# Reading the interface of a minibinder against a ferredoxin domain

Target, a (2Fe-2S) ferredoxin domain-containing protein from unclassified Acidobacteriota: MPRVFRKQVLVCTSEGEGKCASKGSLEVFQKFRDEVKARNLADIIVTKLGCTGQHPTGPTVVIHPDGLWYQRVTPDVVVEIIEQHLVGGKPVERLINPEMKVTG

Starting binder, 74 residues: SSRRAWRRAVRKGKAIMAGKGLVATEEFVDDMLRMFLPMSPKQKVEMVKDTDPEMREFILAMALMVANGLIPAS

In silico complex, binder last:
């Protein structure tokens, strides 16, 4: 039976010149995956996502299904996003990319 | 009409994600389509290559819907 996930964390990890990977996005992806696993959050999946075109504001993280696009995400804010937003239900407002506004 | 074509694309995207165990809203699928549609062919290929398998089917489906004229390329 396929798992049903409550939330998906999409981490942009594109390689190449000036892209999210060059700004540490792979470390962000690994941190999200490790911390979600450590907390036994089986209803959350962490997924690498290809280039979204948001390189200047990277590392970029998108929270599905919320439709929130976080900018300048570093490994040191991952736990805050997990606990406050993914578990606690309150987006981390200071990290929201204003050019990728929440719809709905 | 193009509105009906867009709605069909959103429904297809939701169905693909549900098949992967992902709860998808129309808003999320709409956002992904709007982000994907203006990408160059090179950017679209790179996105497919760099995206994990659980989302790759969805990304490929978006590319096919654009190529088949189900939603307008822009």
């Amino acid at each position: 039976m396929p798992r049903v996930f409550r939330k998906q964390v999409l981490v942009c990890t594109s390689e190449g010149e000036g892209k999210c990977a060059s700004k540490g996005s792979l470390e962000v992806f690994q941190k999200f995956r490790d911390e979600v696993k450590a907390r036994n959050l089986a209803d959350i999946i962490v997924t690498k996502l290809g280039c979204t075109g948001q390189h200047p504001t990277g590392p970029t993280v998108v929270i599905h299904p919320d439709g929130l696009w976080y900018q300048r995400v570093t490994p040191d804010v991952v736990v805050e996003i997990i606990e406050q937003h993914l578990v606690g239900g309150k987006p981390v407002e200071r990290l929201i990319n204003p050019e990728m506004k929440v719809t709905g | 009409s193009s509105r009906r074509a867009w709605r069909r694309a959103v429904r297809k995207g939701k169905a693909i994600m549900a098949g992967k165990g992902l709860v998808a809203t129309e808003e999320f699928v709409d956002d992904m389509l709007r982000m994907f549609l203006p990408m160059s062919p090179k950017q679209k290929v790179e996105m497919v290559k760099d995206t994990d398998p659980e989302m790759r089917e969805f990304i490929l489906a978006m590319a096919l819907m654009v190529a088949n004229g189900l939603i307008p390329a822009s």

The site centers on target strands bearing Gln8, Leu10, Ile45 to Leu49, His64 and Trp69. Adjacent loops supply the N-terminal residues through Phe5, along with Gly50, Thr52 and Pro65. Every structure and change in binding described here is predicted, not measured.

Each step makes substitutions in the parent, the best binder so far, and is judged against it.

## 1. D52M + E54Q

Binder loop residue Asp52 lies against target Thr47 and Lys48, making backbone hydrogen bonds and a salt bridge with the lysine. Binder Glu54, in helix 4, hydrogen-bonds to Thr47. D52M + E54Q likely gives a poorer binder than the parent, by prediction.

The variant cannot be placed reliably on the target. Losing negative charge near Lys48 may be responsible, but the substitutions cannot be separated.

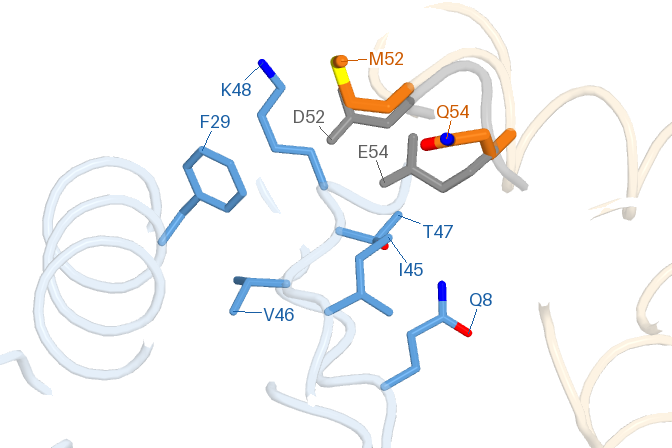
D52M + E54Q on the parent's pose near target Thr47 and Lys48, with old side chains gray, new ones orange and target residues blue. These views use one predicted model apiece and draw its polar contacts as dashes; some don't hold up in repeat predictions, and the text doesn't count them.

## 2. E27K + D52L

Binder Glu27, in helix 2, has no lasting target contact, while Asp52 pairs with target Lys48. The modelled interaction of E27K + D52L loses strength against the parent.

No dependable pose emerges. Leucine cannot form a salt bridge, though the charge reversal at 27 may also contribute.

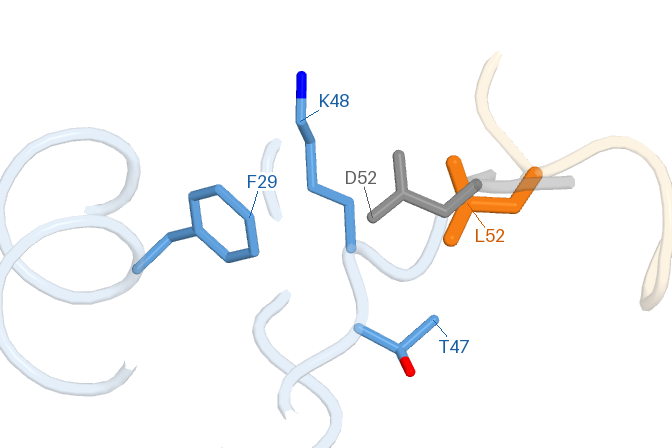
D52L beside target Thr47 and Lys48.

## 3. F28Q + D52N

Binder Phe28, in helix 2, rests on target Leu10 and His64, and Asp52 engages Lys48. In silico, the affinity of F28Q + D52N declines.

The pose is again uncertain. Asparagine keeps aspartate's shape without its charge, and glutamine gives up an aromatic surface. Either loss could matter.

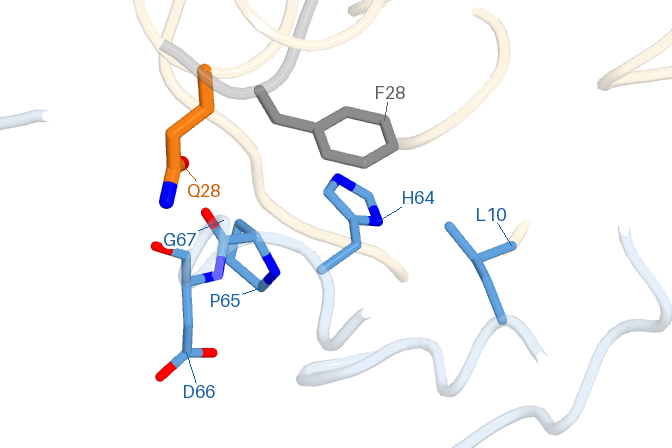
F28Q on the parent's pose near target Leu10 and His64.

## 4. F28W + E46Q

Binder Phe28 meets target Leu10 and His64, while Glu46, in helix 3, only grazes target Lys19. In the model, F28W + E46Q looks like a wash.

Trp28 keeps His64 but leaves Leu10, and Gln46 brushes target Glu15. Binder Gly21 gains a backbone hydrogen bond to target Arg3, while binder Thr51 loses its contacts. Position 28 seems to tolerate a larger ring.

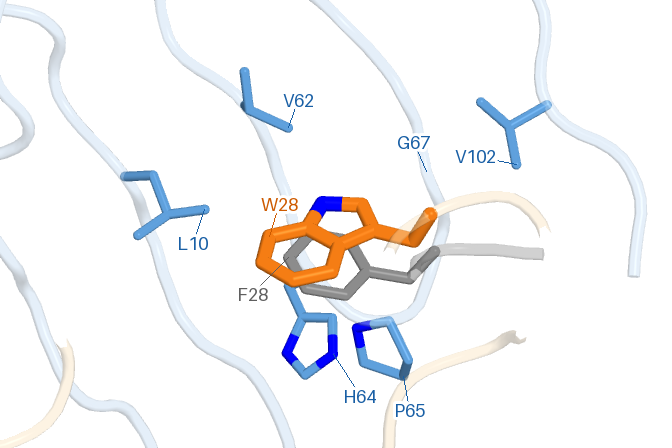
F28W among target Leu10, Val62 and His64.

## 5. T25S + D31S

Binder loop residue Thr25 skims target Pro65, and Asp31, in helix 2, skims target Gly67. The binder is changed by T25S + D31S, and the predicted result is enhanced binding.

The pose shifts. Ser25 makes no lasting contact, but Ser31 hydrogen-bonds to target His64 and the backbone of Pro65 and Gly67. Binder Gly21 and Leu22 engage target Arg3, and binder Met17 moves from His64 to Phe5. A small, neutral hydroxyl plausibly suits this loop better than a carboxylate, although neither substitution is tested alone. Both carry forward.

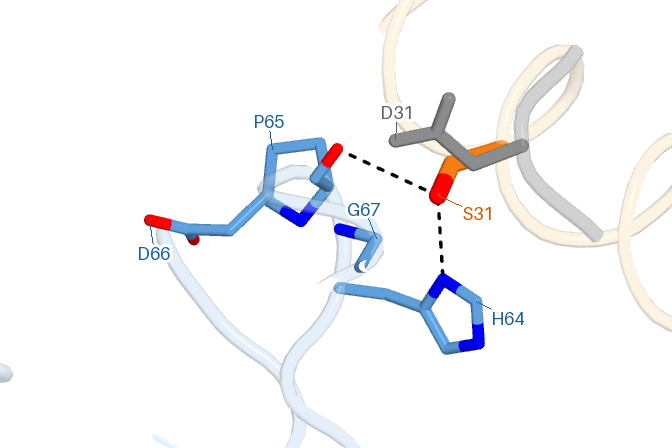
D31S near target His64, Pro65 and Gly67, with the old binder laid onto the new pose.

## 6. K20N

Binder Lys20, in helix 1, has no persistent contact with the target. K20N is predicted to make a better binder than the parent.

Asn20 makes none either, but binder Met32 now reaches target Leu10, and binder Met47 reaches target Thr52. The effect appears indirect, and the contacts do not reveal its cause. K20N is retained.

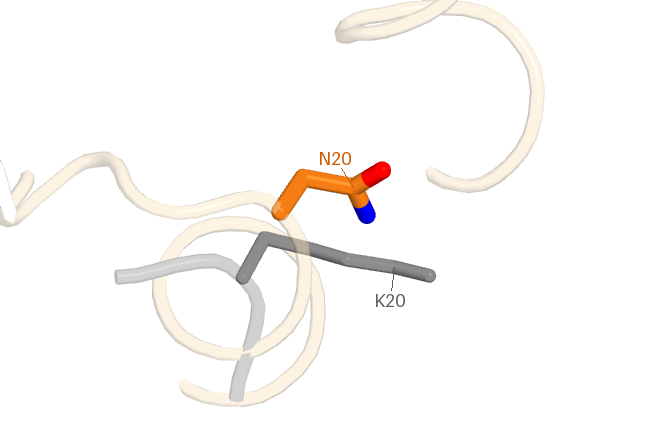
K20N, with no target residue close enough to draw.

## 7. D52E

Binder Asp52 still holds target Lys48 through a salt bridge and backbone hydrogen bonds. The computed interaction of D52E loses strength.

Glu52 only brushes target Val46 and Thr47, and neighboring binder Thr51 loses its hold on Leu49 and Gly50. Because the charge is unchanged, this suggests that side-chain length matters too: an extra methylene may misplace the carboxylate.

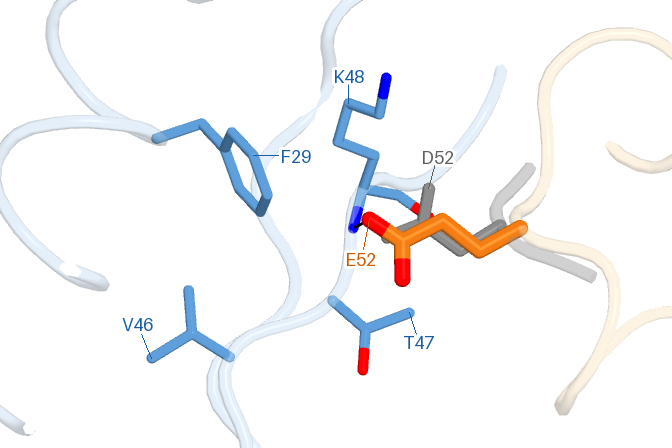
D52E near target Val46, Thr47 and Lys48.

## 8. E54S

In this parent, binder Glu54 has only marginal contact with target Thr47. In silico, the affinity of E54S declines.

Ser54 has no regular partner, binder Asp52 loses its salt bridge to target Lys48, and binder Thr51 leaves Leu49. Glu54 may support the neighboring loop through its charge or its preference for helices.

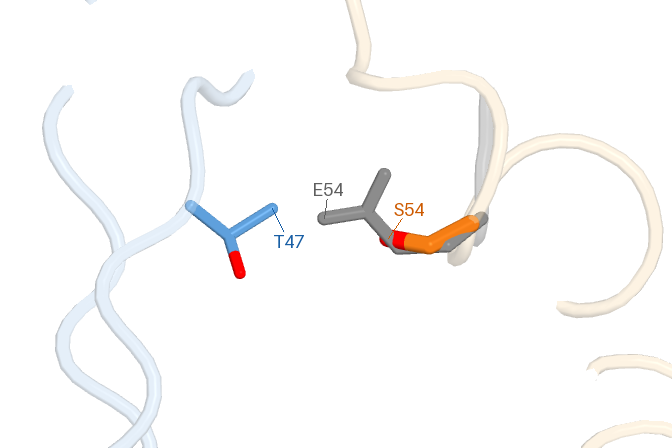
E54S near target Thr47.

## 9. A24P + T51V

Both positions lie in binder loops. Ala24 touches target Phe5, while Thr51 touches Leu49 and hydrogen-bonds to the Gly50 backbone. By prediction, A24P + T51V looks like a large improvement.

Pro24 keeps Phe5, and Val51 keeps Leu49 without the hydrogen bond. Binder Lys49 now bonds to target Gly50 backbone to backbone, binder Met39 gains Trp69, and binder Met55 gains Ile45. Proline may stiffen its loop, and valine offers leucine a wholly nonpolar partner. Their shares are unknown, and both pass into the new parent.

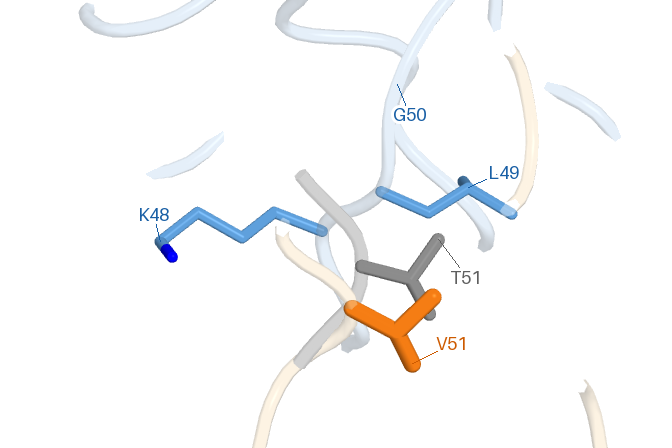
T51V beside target Lys48, Leu49 and Gly50.

## 10. V23M

Binder loop residue Val23 lies along target Pro2, Arg3 and Val4, with a backbone hydrogen bond to Arg3. The expected consequence of V23M is impaired binding.

Met23 keeps the bond but no longer nestles against Arg3. A β-branched valine may hold this stretch extended better than flexible methionine does.

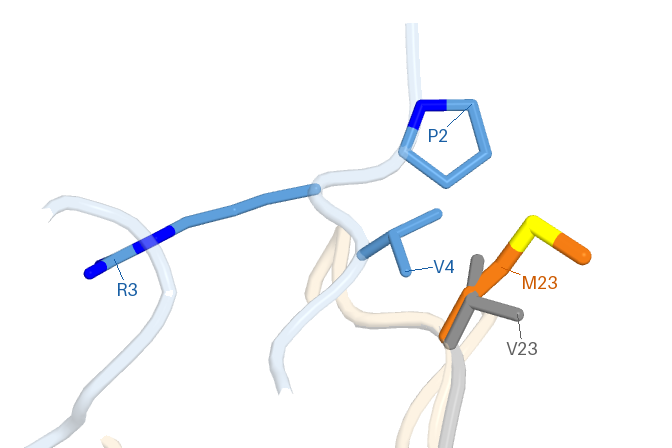
V23M along target Pro2, Arg3 and Val4.

## 11. S31Q + D50Y

Binder Ser31 hydrogen-bonds to target His64 and Pro65, and binder loop residue Asp50 sits near the like-charged target Glu15. S31Q + D50Y is predicted to be a far poorer binder.

Tyr50 spreads over target Thr13 to Glu15, Leu49 and Gly50. Gln31, however, loses serine's hydrogen bonds, and the Lys49, Met39 and Met55 contacts that the binder gained in step 9 disappear. The added surface apparently cannot repay these losses.

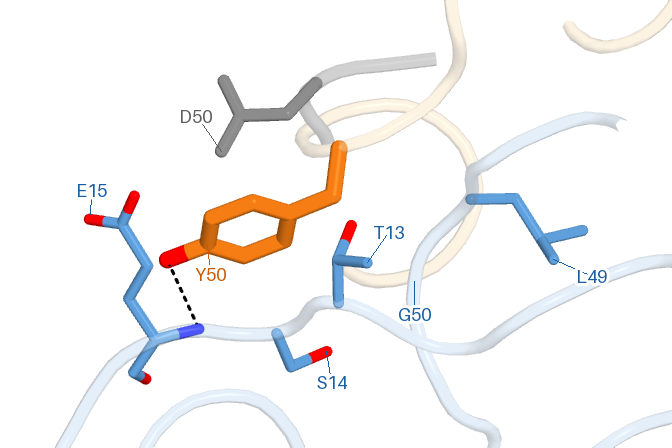
D50Y near target Thr13, Ser14, Glu15, Leu49 and Gly50.

## 12. Q43N + D52T

Binder Gln43, in helix 3, leans on target Thr52, and binder Asp52 grips Lys48. The modelled interaction of Q43N + D52T loses a great deal of strength.

The shorter Asn43 only skirts the target loop. Binder Thr52 keeps the backbone hydrogen bonds but loses the salt bridge and snug fit. Alongside the earlier variants, this suggests a need for aspartate specifically, though Q43N may share the cost.

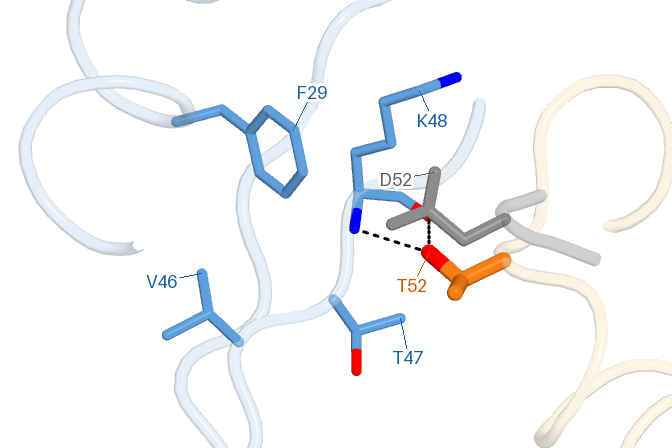
D52T near target Thr47 and Lys48.

## 13. M32F + D50E

Binder Met32, in helix 2, contacts target His64, and Asp50 lies near target Glu15. In silico, the affinity of M32F + D50E falls sharply.

Phe32 adds target Leu10 and Glu50 touches target Gly50, but binder Lys49 loses its backbone bond and Met39 leaves Trp69. Either larger side chain might disturb the fit.

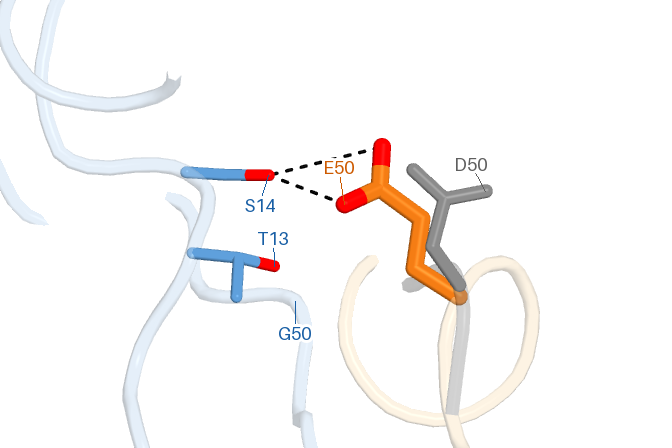
D50E near target Thr13, Ser14 and Gly50.

## 14. F28N

Binder Phe28 now sits among target Phe5, Gln8 and His64. As modelled, F28N looks like a long step backward.

Asn28 retains Phe5 and His64 but loses Gln8, and distant contacts with target Trp69, Gly50 and Ile45 lapse. A small amide probably cannot fill the space a ring occupies, which fits the earlier tolerance of tryptophan.

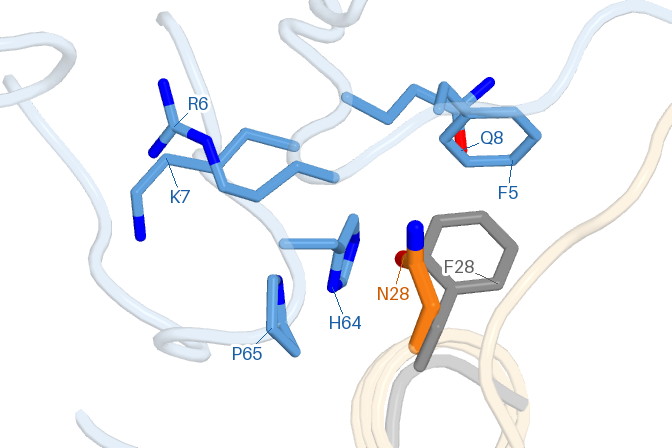
F28N among target Phe5, Gln8 and His64.

## 15. L22V + V23F

Binder loop residue Leu22 spans target Arg3 and Ile45, and Val23 follows Pro2 to Val4. The predicted effect of L22V + V23F is severe impairment.

Val22 touches Phe5 instead, while binder Met17 and Pro24 lose that ring. Phe23, like methionine, keeps the backbone bond but loses its close fit to Arg3. Side-chain shape appears to matter here as well as hydrophobicity.

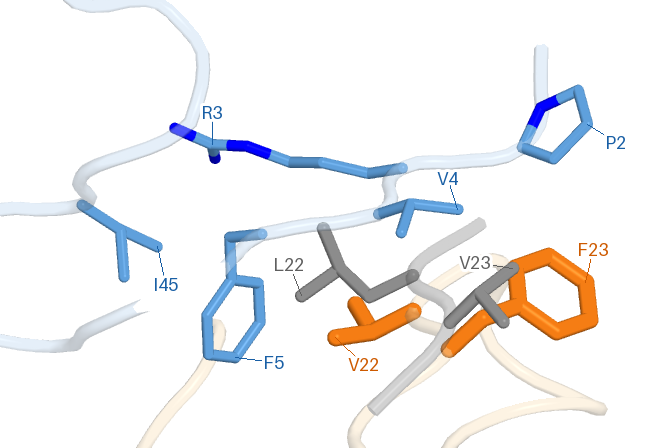
L22V + V23F near target Pro2 to Phe5 and Ile45.

## 16. F28K

The parent's Phe28 contacts target Phe5, Gln8 and His64. F28K is expected to be a much poorer binder.

The model finds no trustworthy placement. Lysine presumably brings an unwelcome charge to a spot that favors a ring.

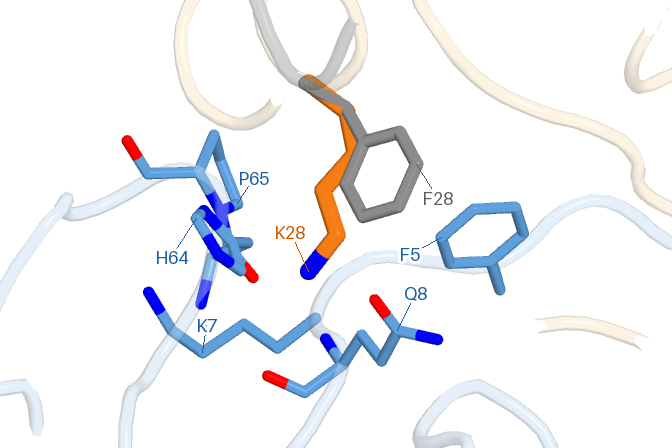
F28K on the parent's pose near target Phe5, Gln8 and His64.

## 17. M39L + E54K

Binder loop residue Met39 rests on target Trp69, and Glu54 now grazes target Ile45. The computed interaction of M39L + E54K weakens greatly.

Leu39 leaves Trp69 and just reaches target Thr52, while Lys54 finds no partner. As with E54S, binder Asp52 loses its salt bridge, again suggesting a supporting role for Glu54. Leucine's shorter reach may add to the loss.

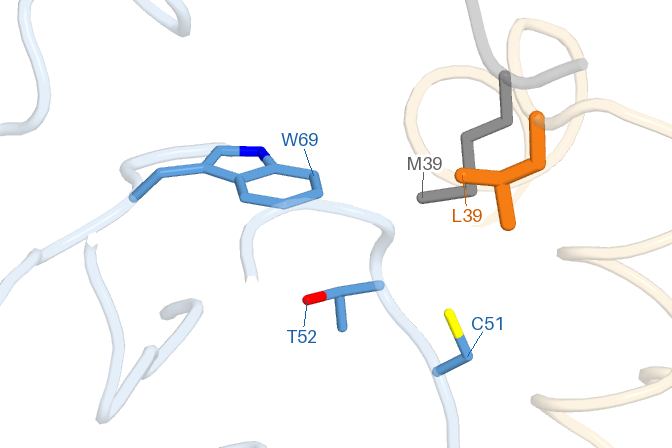
M39L near target Cys51, Thr52 and Trp69.

## 18. L22D

Binder Leu22 lies against target Arg3 and Ile45. In silico, the affinity of L22D drops steeply.

No convincing pose remains. Although aspartate could in principle pair with arginine, the position seems to need leucine's nonpolar reach toward Ile45.

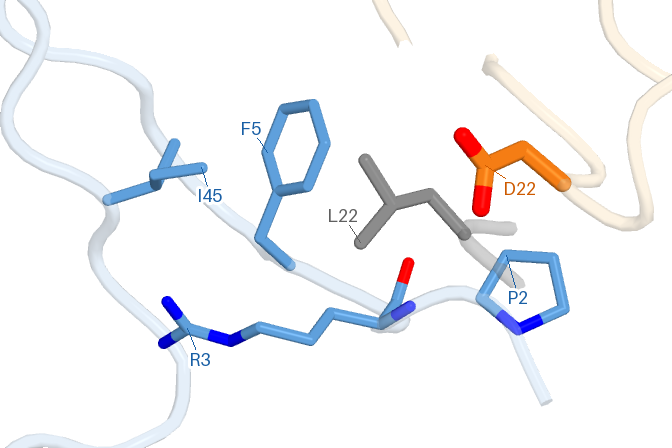
L22D on the binder near target Arg3, Phe5 and Ile45.

## 19. E27L + D50I

Binder Glu27 lightly touches target Pro65, and Asp50 remains near Glu15. In the prediction, E27L + D50I looks like a major setback.

Leu27 settles on Pro65, and Ile50 takes over the backbone bond to target Gly50 from binder Lys49. These contacts do not explain so large a loss. Asp50 may help shape its loop, but it is never changed alone.

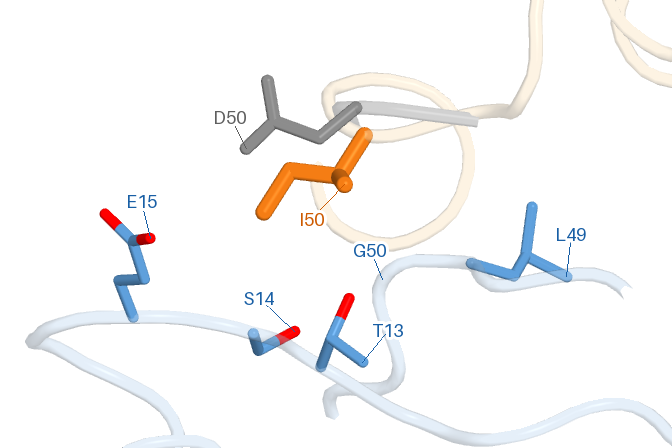
D50I near target Glu15, Leu49 and Gly50.

## What the target wants from a binder

The best design is the one from step 9, carrying K20N + A24P + T25S + D31S + T51V. Its interface is modelled with confidence, and it is predicted to bind far better than the start.

Final binder: SSRRAWRRAVRKGKAIMAGNGLVPSEEFVDSMLRMFLPMSPKQKVEMVKDVDPEMREFILAMALMVANGLIPAS

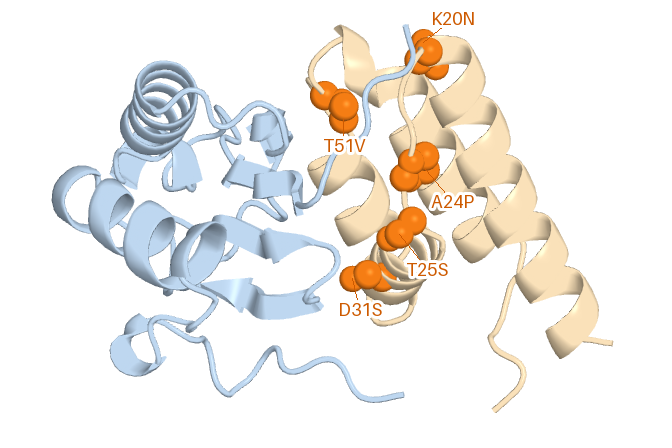
The final complex, with the target pale blue, the binder pale orange and side chains that differ from the start as orange spheres.

Along the target's N-terminus, the predictions favor a compact nonpolar binder loop. Leu22 reaches Arg3 and Ile45, Val23 pairs its backbone with Arg3, and Pro24 meets Phe5. Beside target His64, they favor an aromatic ring at binder position 28 and a small hydroxyl at 31. Binder Met35 and Met39 cover target Trp69.

Along the target's Thr47 to Gly50 stretch, the favored binder has nonpolar Val51 against Leu49, backbone hydrogen bonds to Gly50, and the short, negative Asp52 at Lys48. Asn20 and Glu54 are also preferred despite little or no direct contact.

The predictions disfavor charged or small polar residues at binder position 28, aspartate at 22, longer side chains at 23, and every replacement tried at 52. All the paired changes involving Asp50 also fare badly, so neither a nearby like charge nor the prospect of extra contacts is reason enough to replace a residue.